The binder covers a patch of Heat shock protein 15 made of loop, helix and strand, where leucine, valine and tyrosine side chains lie among charged and polar ones. The binder is a nanobody, and residues are numbered sequentially along each chain, not by an antibody scheme. All structures here are computed, and each effect on binding is a model's judgement of the interface, not a measurement.

Target sequence: MRIDKYLWCVRYYKTRNIATEACKKGHIRINGEAAKASKEVFPQDKIQIRKDQITYEIVVNDLPESRVGAKLVDLYRTDNTPPEAFEQAQAQQQAQEYYRKKGEGRPTKKDRRELEQFLENE

Starting binder: EVQLVESGGGLVQPGGSLTLSCAASGSNISTYILAWYRQAPGKKRELVAGISSDDETIYADSVKGRFTISRDNAKNSVYLQMNSLRAEDTAVYYCAVLIVIRYKERHWGQGTLVTVSS

Computed backbone of the complex, before any changes:
């Protein structure tokens, strides 16, 4: 089964074309190597998916024959993404909103310290 | 720990029917994904059917329309109704529980043999 179809079937992408484009952009790795959209996937393969500021880390359990319902995707893949990846993505989103409200531009060391204090005080 | 015991396997003629049962103990299965897998001699174990906690189901194309998975949470059990059996359905059938909440562990029964032969 092609990696682009697999990623669509287990719902990392809304369409197969979006999954194909993610492979072309180098966002997909199989067993540590960048994967072309046509690369074949097998059970026990380790896949990294760079999407929405998160690097998902999954293991292939089984190969679906079609797009899987959201409550059944765990039959076909195990999501081993470290919880820190989700927390980092959320913090980056909050930082972007914080700097946008304060003003546009690249953050300085001082801005980063202030942001860190803001996040800790939540 | 959850323990799974399959039953209902046996010898059946082509076109026949069997009902496989899987009784769970040691944990309540109402929130788990439940599945049936099978392994024919010399082949890899394959997913046959799965059922979510909300009774959403999925089937392998090879069994679709012939097999039905169901759960009975009051009896802590999962079932596989197999109709219109074919020789290629001959396999050891395994019940499986996927515990998503903690460590995403998969637990297996010992299996029950289904033989479809004239």
């Amino acid at each position: 089964m092609r990696i682009d179809k697999y990623l669509w079937c287990v719902r990392y992408y809304k369409t197969r074309n979006i999954a194909t484009e993610a492979c072309k952009k180098g966002h997909i790795r199989i067993n540590g190597e960048a994967a072309k959209a046509s690369k074949e996937v097998f059970p026990q393969d380790k896949i990294q998916i760079r999407k929405d500021q998160i690097t998902y880390e999954i293991v292939v359990n089984d190969l679906p024959e079609s797009r899987v319902g959201a409550k059944l995707v765990d039959l076909y893949r195990t999501d081993n993404t470290p919880p820190e990846a989700f927390e980092q993505a959320q913090a980056q989103q909050q930082a972007q909103e914080y700097y946008r409200k304060k003003g546009e531009g690249r953050p300085t060391k001082k801005d980063r310290r202030e942001l860190e204090q803001f996040l800790e005080n939540e | 720990e959850v323990q799974l015991v399959e039953s209902g396997g046996g010898l059946v003629q082509p076109g026949g029917s069997l009902t496989l049962s899987c009784a769970a103990s040691g944990s309540n299965i109402s929130t788990y994904i439940l599945a049936w897998y099978r392994q024919a001699p010399g082949k890899k174990r394959e997913l046959v059917a799965g059922i979510s906690s909300d009774d959403e189901t999925i089937y392998a194309d090879s069994v679709k329309g012939r097999f039905t998975i169901s759960r009975d949470n009051a009896k802590n059990s999962v079932y596989l109704q197999m109709n219109s059996l074919r020789a290629e359905d001959t396999a050891v059938y395994y019940c499986a529980v996927l515990i998503v909440i903690r460590y995403k562990e998969r637990h297996w029964g010992q299996g029950t043999l289904v033989t479809v032969s004239s």

At the start, the binder's CDR2 loop lies over target Val68, Lys71, Leu72 and Tyr76, with a salt bridge from binder Asp54 to that lysine. Binder Ile33 in CDR1 and Leu47 in the framework meet target Leu75, while CDR3 reaches target Asp74, Leu75 and Thr78. Each mutant is built on and compared with the working design, the best binder so far.

The first mutant changes Glu56 to Met in CDR2 and Lys104 to His in CDR3. The glutamate rests against target Leu72, and the lysine against target Thr78. With both substitutions, this binder is predicted to grip the target worse. His104 keeps its contact, while Met56 only grazes the leucine. Looser packing or the loss of either charge could be responsible, and the starting binder stays.

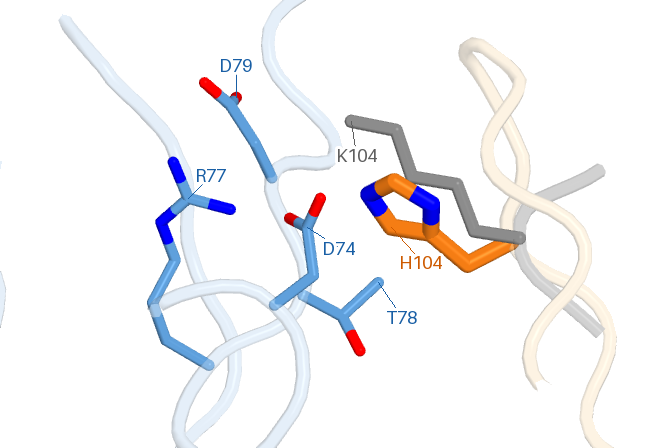
Lys104 to His beside target Asp74, Arg77, Thr78 and Asp79, with the old side chain gray, the new one orange and target residues blue. In every panel, a dashed line is a polar contact in that particular model; the discussion ignores those that don't recur across predictions.

Arg106 to Phe replaces a CDR3 residue that hydrogen-bonds to the backbone of target Asp74 and Leu75. After this substitution, the binder shows a predicted gain in affinity. Phe106 sits lightly against target Asn61, Asp74 and Leu75. A nonpolar ring beside the leucine may be easier to shield from water than a charged group, offsetting the lost hydrogen bonding. Phe106 is carried forward.

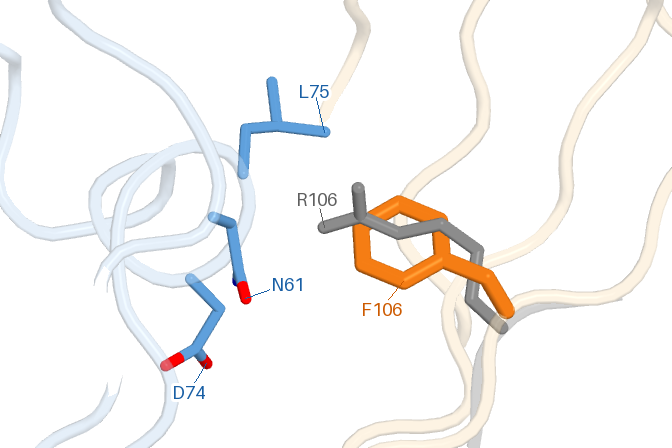
Arg106 to Phe beside target Asn61, Asp74 and Leu75.

Arg102 to Glu reverses a charge in CDR3, at a residue with no lasting target contact. With it introduced, the computed affinity holds about steady. The glutamate makes no regular contact either, which probably explains the indifference. Arg102 stays.

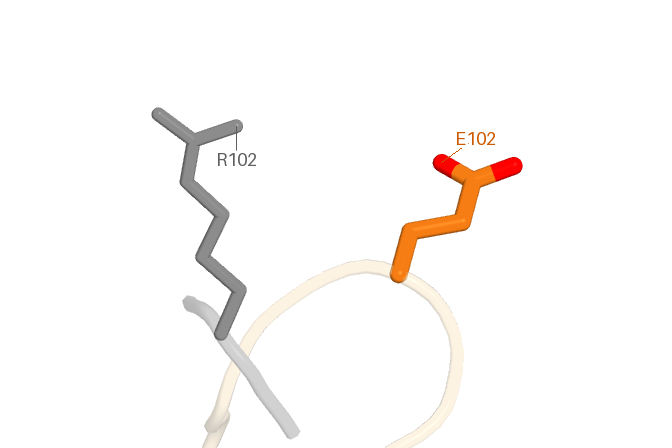
Arg102 to Glu, with the old binder laid onto the new pose and no target residue near enough to draw.

Ile99 to Asp puts an acid in place of a hydrophobic CDR3 residue that does not engage the target. With Asp99, the modelled binder grips the target better. The aspartate also stays off the interface, but binder Val100 gains contact with target Asp74, and binder Lys104 hydrogen-bonds to the backbone of target Asp79. The benefit may come indirectly, from how the loop settles. Asp99 joins the working design.

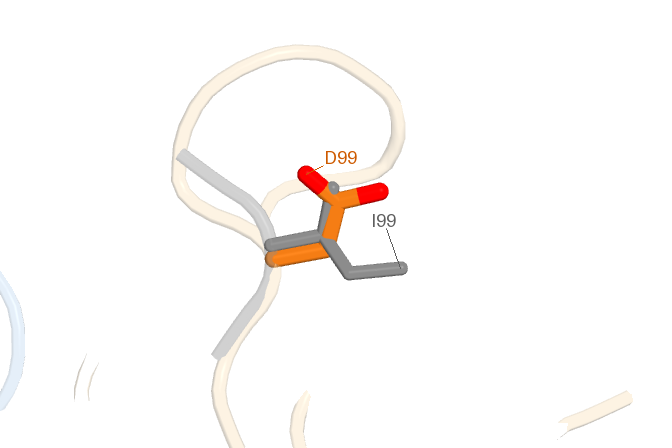
Ile99 to Asp, with no target residue close enough to show.

Phe106 to His alters the CDR3 ring that now lies against target Asn61 and Leu75. After the change, the binder shows a predicted loss in affinity. His106 holds no consistent contact, although binder Ile58 picks up target Val68. Like arginine, histidine is more polar than phenylalanine, which suggests that this spot prefers a hydrophobic side chain. Phe106 is kept.

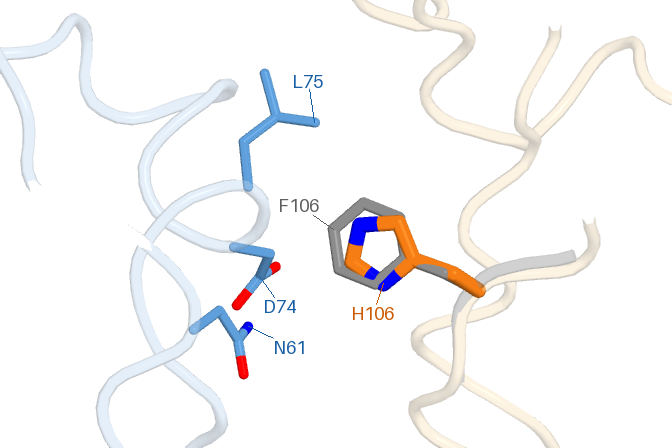
Phe106 to His beside target Asn61, Asp74 and Leu75.

Ile51 to Tyr and Ile58 to Met come together in CDR2. Ile51 only brushes target Leu72, whereas Ile58 nestles against target Leu72 and Tyr76. With the pair introduced, the computed affinity falls. Tyr51 remains marginal, and Met58 keeps the leucine but loses the tyrosine. Binder Leu47 gains target Leu75, while binder Phe106 loses target Asn61. A flexible methionine may fit less snugly than a branched isoleucine, though the two effects cannot be separated. Neither substitution is kept.

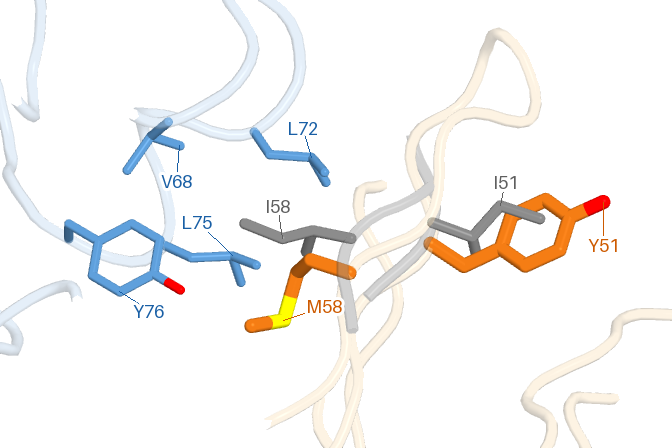
Ile58 to Met and Ile51 to Tyr, with target Val68, Leu72, Leu75 and Tyr76.

Thr57 to Tyr enlarges a CDR2 residue that skims target Leu72. With Tyr57, this binder is expected to grip the target about the same. The ring makes the same glancing contact, so the position seems to have room for bulk without using it. The working design keeps Thr57.

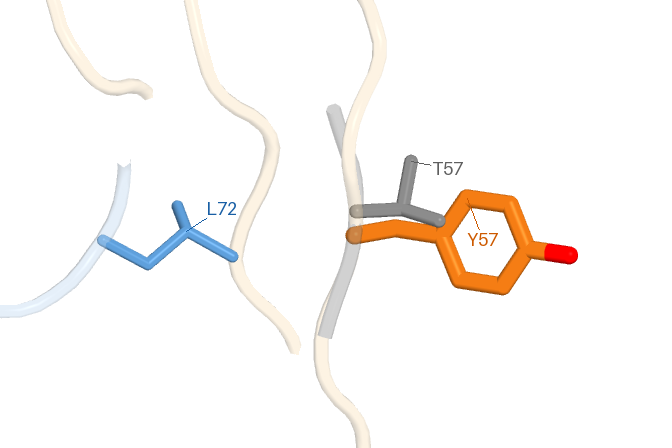
Thr57 to Tyr beside target Leu72.

The next mutant combines Ile51 to Phe with Glu56 to Tyr. Ile51 lies at the fringe of target Leu72, and Glu56 now leans on target Lys71. After these substitutions, the binder shows a large predicted loss in affinity. Phe51 stays peripheral, Tyr56 spreads over target Gly69, Lys71 and Leu72, and binder Leu47 gains target Leu75. The added contacts do not explain the loss, but removing an acid beside the lysine might. The pair is dropped.

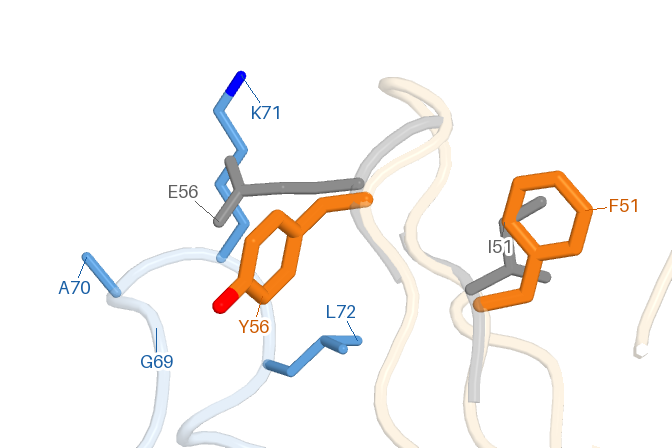
Glu56 to Tyr and Ile51 to Phe, with target Gly69, Ala70, Lys71 and Leu72.

Glu56 to Tyr now comes alone, again replacing the acid against target Lys71. With it introduced, the computed affinity falls steeply. The ring covers target Gly69, Lys71 and Leu72, and binder Leu47 gains target Leu75, but binder Ser52 loses the lysine. This substitution is thus sufficient for a large loss without Phe51. A negative charge near the lysine probably matters more than extra contact area, which also fits the Met56 mutant. Glu56 stays.

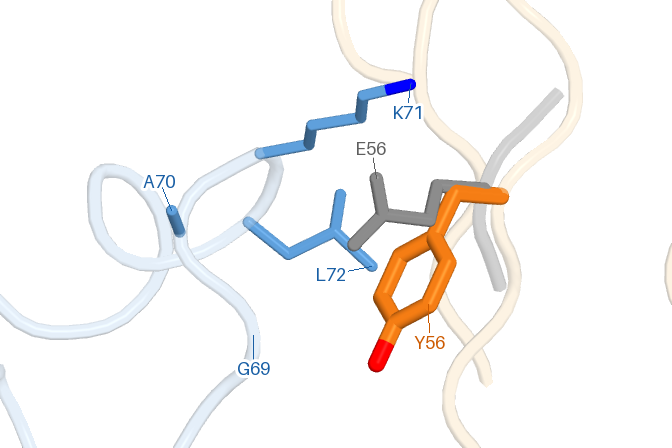
Glu56 to Tyr beside target Gly69, Ala70, Lys71 and Leu72.

Ile58 to Tyr places an aromatic ring where the isoleucine meets target Leu72 and Tyr76. With Tyr58, this binder is predicted to grip the target far worse. The tyrosine makes only faint contact with target Glu65, Leu72 and Tyr76. Taken with the Met58 mutant, this suggests a hydrophobic patch shaped for a compact, branched side chain. Ile58 is retained.

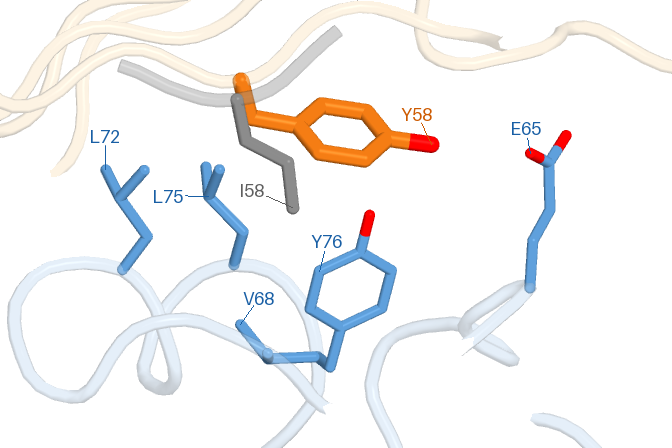
Ile58 to Tyr among target Glu65, Val68, Leu72, Leu75 and Tyr76.

Glu56 to Arg reverses the charge of the residue lying against target Lys71. After the reversal, the binder shows a large loss in modelled affinity. It has no reliable placement on the target, so new contacts cannot be read. Repulsion from the lysine is a plausible cause, consistent with the other replacements of this acid. The working design is unchanged.

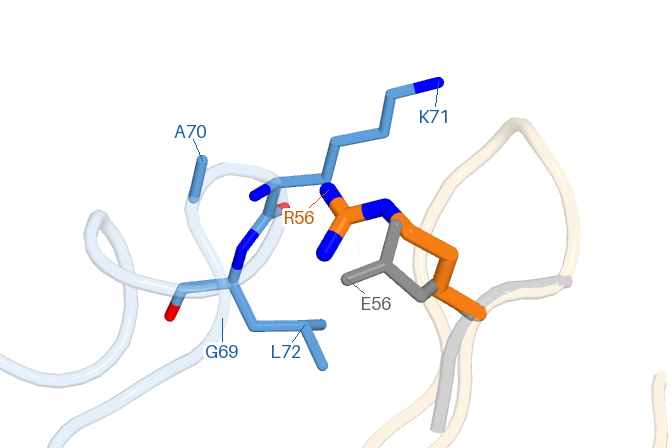
Glu56 to Arg laid onto the earlier design's pose, with target Gly69, Ala70, Lys71 and Leu72.

Gly50 to Trp adds a large side chain in CDR2, where the glycine just reaches target Leu72 and Leu75. With Trp50, this binder is expected to grip the target far worse. The modelled complex does not settle into a trustworthy arrangement. Glycine probably lets the two leucines approach closely, leaving no room for an indole ring. Gly50 stays.

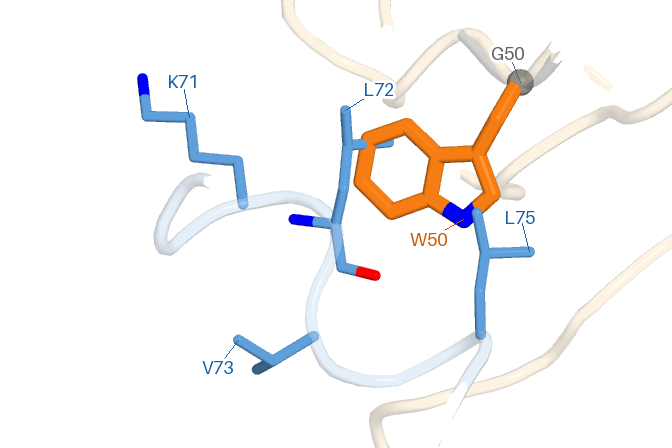
Gly50 to Trp overlaid on the earlier design's pose, with target Lys71, Leu72, Val73 and Leu75.

Ser52 to Glu lengthens and charges a CDR2 residue tucked against target Lys71 and Leu72. With it introduced, the predicted affinity falls sharply. The binder's position becomes uncertain. Although an acid could attract the lysine, this site may be too tight, or too near the nonpolar leucine, to take one. Ser52 is kept.

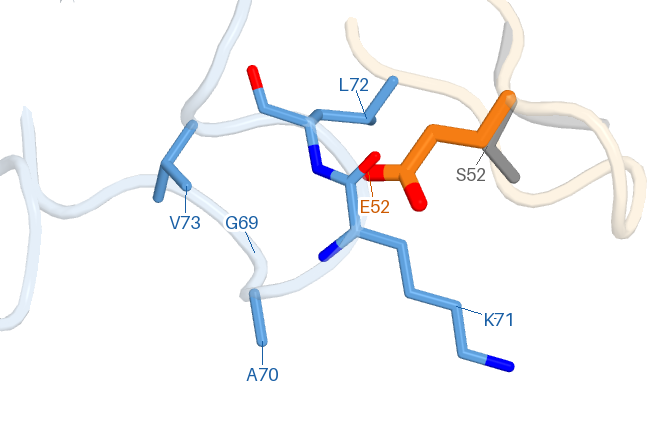
Ser52 to Glu laid onto the earlier design's pose, with target Gly69, Ala70, Lys71, Leu72 and Val73.

Ala35 to Lys in CDR1 is paired with Ile58 to Tyr. The alanine lightly touches target Leu75, and the isoleucine sits on target Leu72 and Tyr76. After both substitutions, the binder shows a large computed loss in affinity. No dependable docking emerges. Tyr58 alone already costs a great deal, so the lysine's share is unknown. Neither is carried forward.

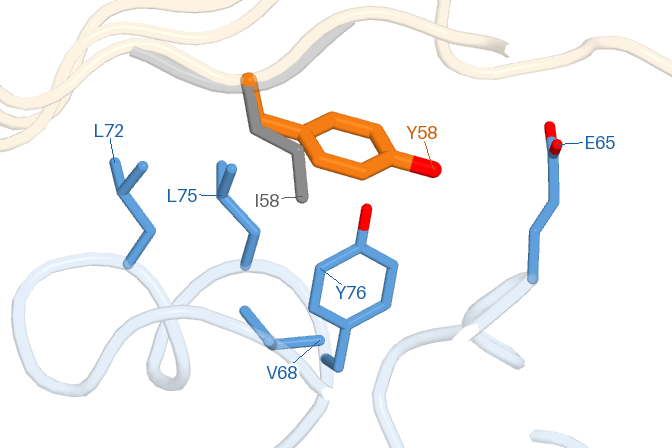
Ile58 to Tyr overlaid on the earlier design's pose, with target Glu65, Val68, Leu72, Leu75 and Tyr76.

Ser52 to Asp is paired with Glu56 to Arg. Both old residues contact target Lys71, and the serine also meets target Leu72. With this pair, the binder is predicted to grip the target far worse. Its placement is too doubtful to assign contacts. Arg56 could account for the loss by itself, and an acid at position 52 does not rescue it. The working design stands.

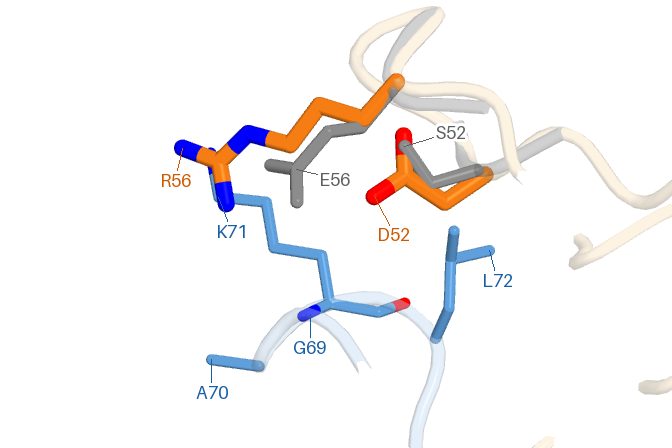
Glu56 to Arg and Ser52 to Asp laid onto the earlier design's pose, with target Gly69, Ala70, Lys71 and Leu72.

Asn28 to Asp in CDR1 comes with Tyr103 to Thr in CDR3. Neither old residue holds a persistent target contact. After these substitutions, the binder shows a predicted gain in affinity over the working design. The new residues also stay off the interface, while binder Ile58 gains target Val68. A small shift in the loops or the docking is possible, but the contacts do not reveal the cause or which substitution matters. Both are kept.

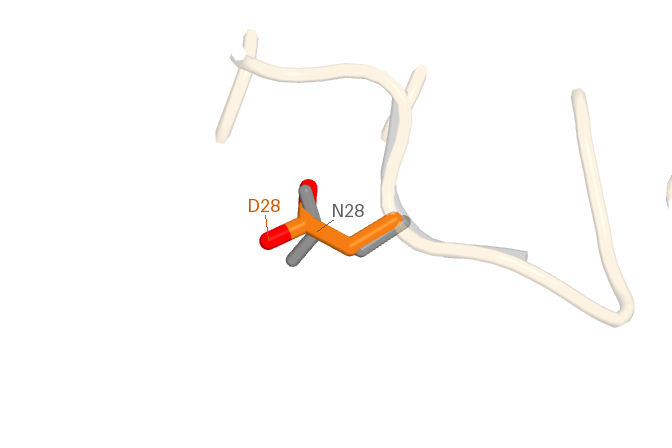
Asn28 to Asp, with no target residue near enough to draw.

The best design of the series carries Asn28 to Asp, Ile99 to Asp, Tyr103 to Thr and Arg106 to Phe. It is predicted to bind far better than the starting binder, and its interface is modelled with confidence.

Final binder: EVQLVESGGGLVQPGGSLTLSCAASGSDISTYILAWYRQAPGKKRELVAGISSDDETIYADSVKGRFTISRDNAKNSVYLQMNSLRAEDTAVYYCAVLDVIRTKEFHWGQGTLVTVSS

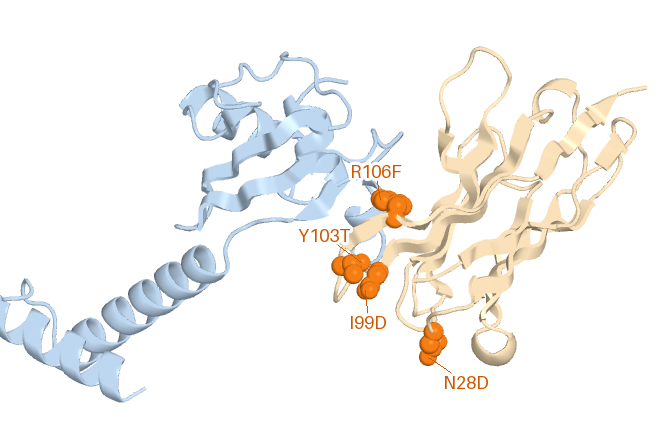
The whole final complex, with the target pale blue, the binder pale orange and side chains that differ from the start as orange spheres.

The predictions favor a binder that covers target Val68, Leu72, Leu75 and Tyr76 with close-fitting hydrophobic side chains. Binder Ile33, Leu47, Ile58 and Phe106 supply these, with a branched side chain preferred at 58 and a nonpolar ring at 106. Around target Lys71, the favored arrangement is a small binder Ser52 with acidic Asp54 and Glu56. In CDR3, Leu98 and Val100 rest on target Asp74, and binder Lys104 meets target Thr78 and the backbone of Asp79. Loop positions off the interface can also help, as Asp99 does, while positions 57 and 102 tolerate the substitutions tried.

The predictions argue against removing or reversing the charge at binder position 56, putting a bulky ring at 50 or 58, placing glutamate at 52, or using a polar side chain at 106. On this surface, fit and charge appear to count for more than added contact area.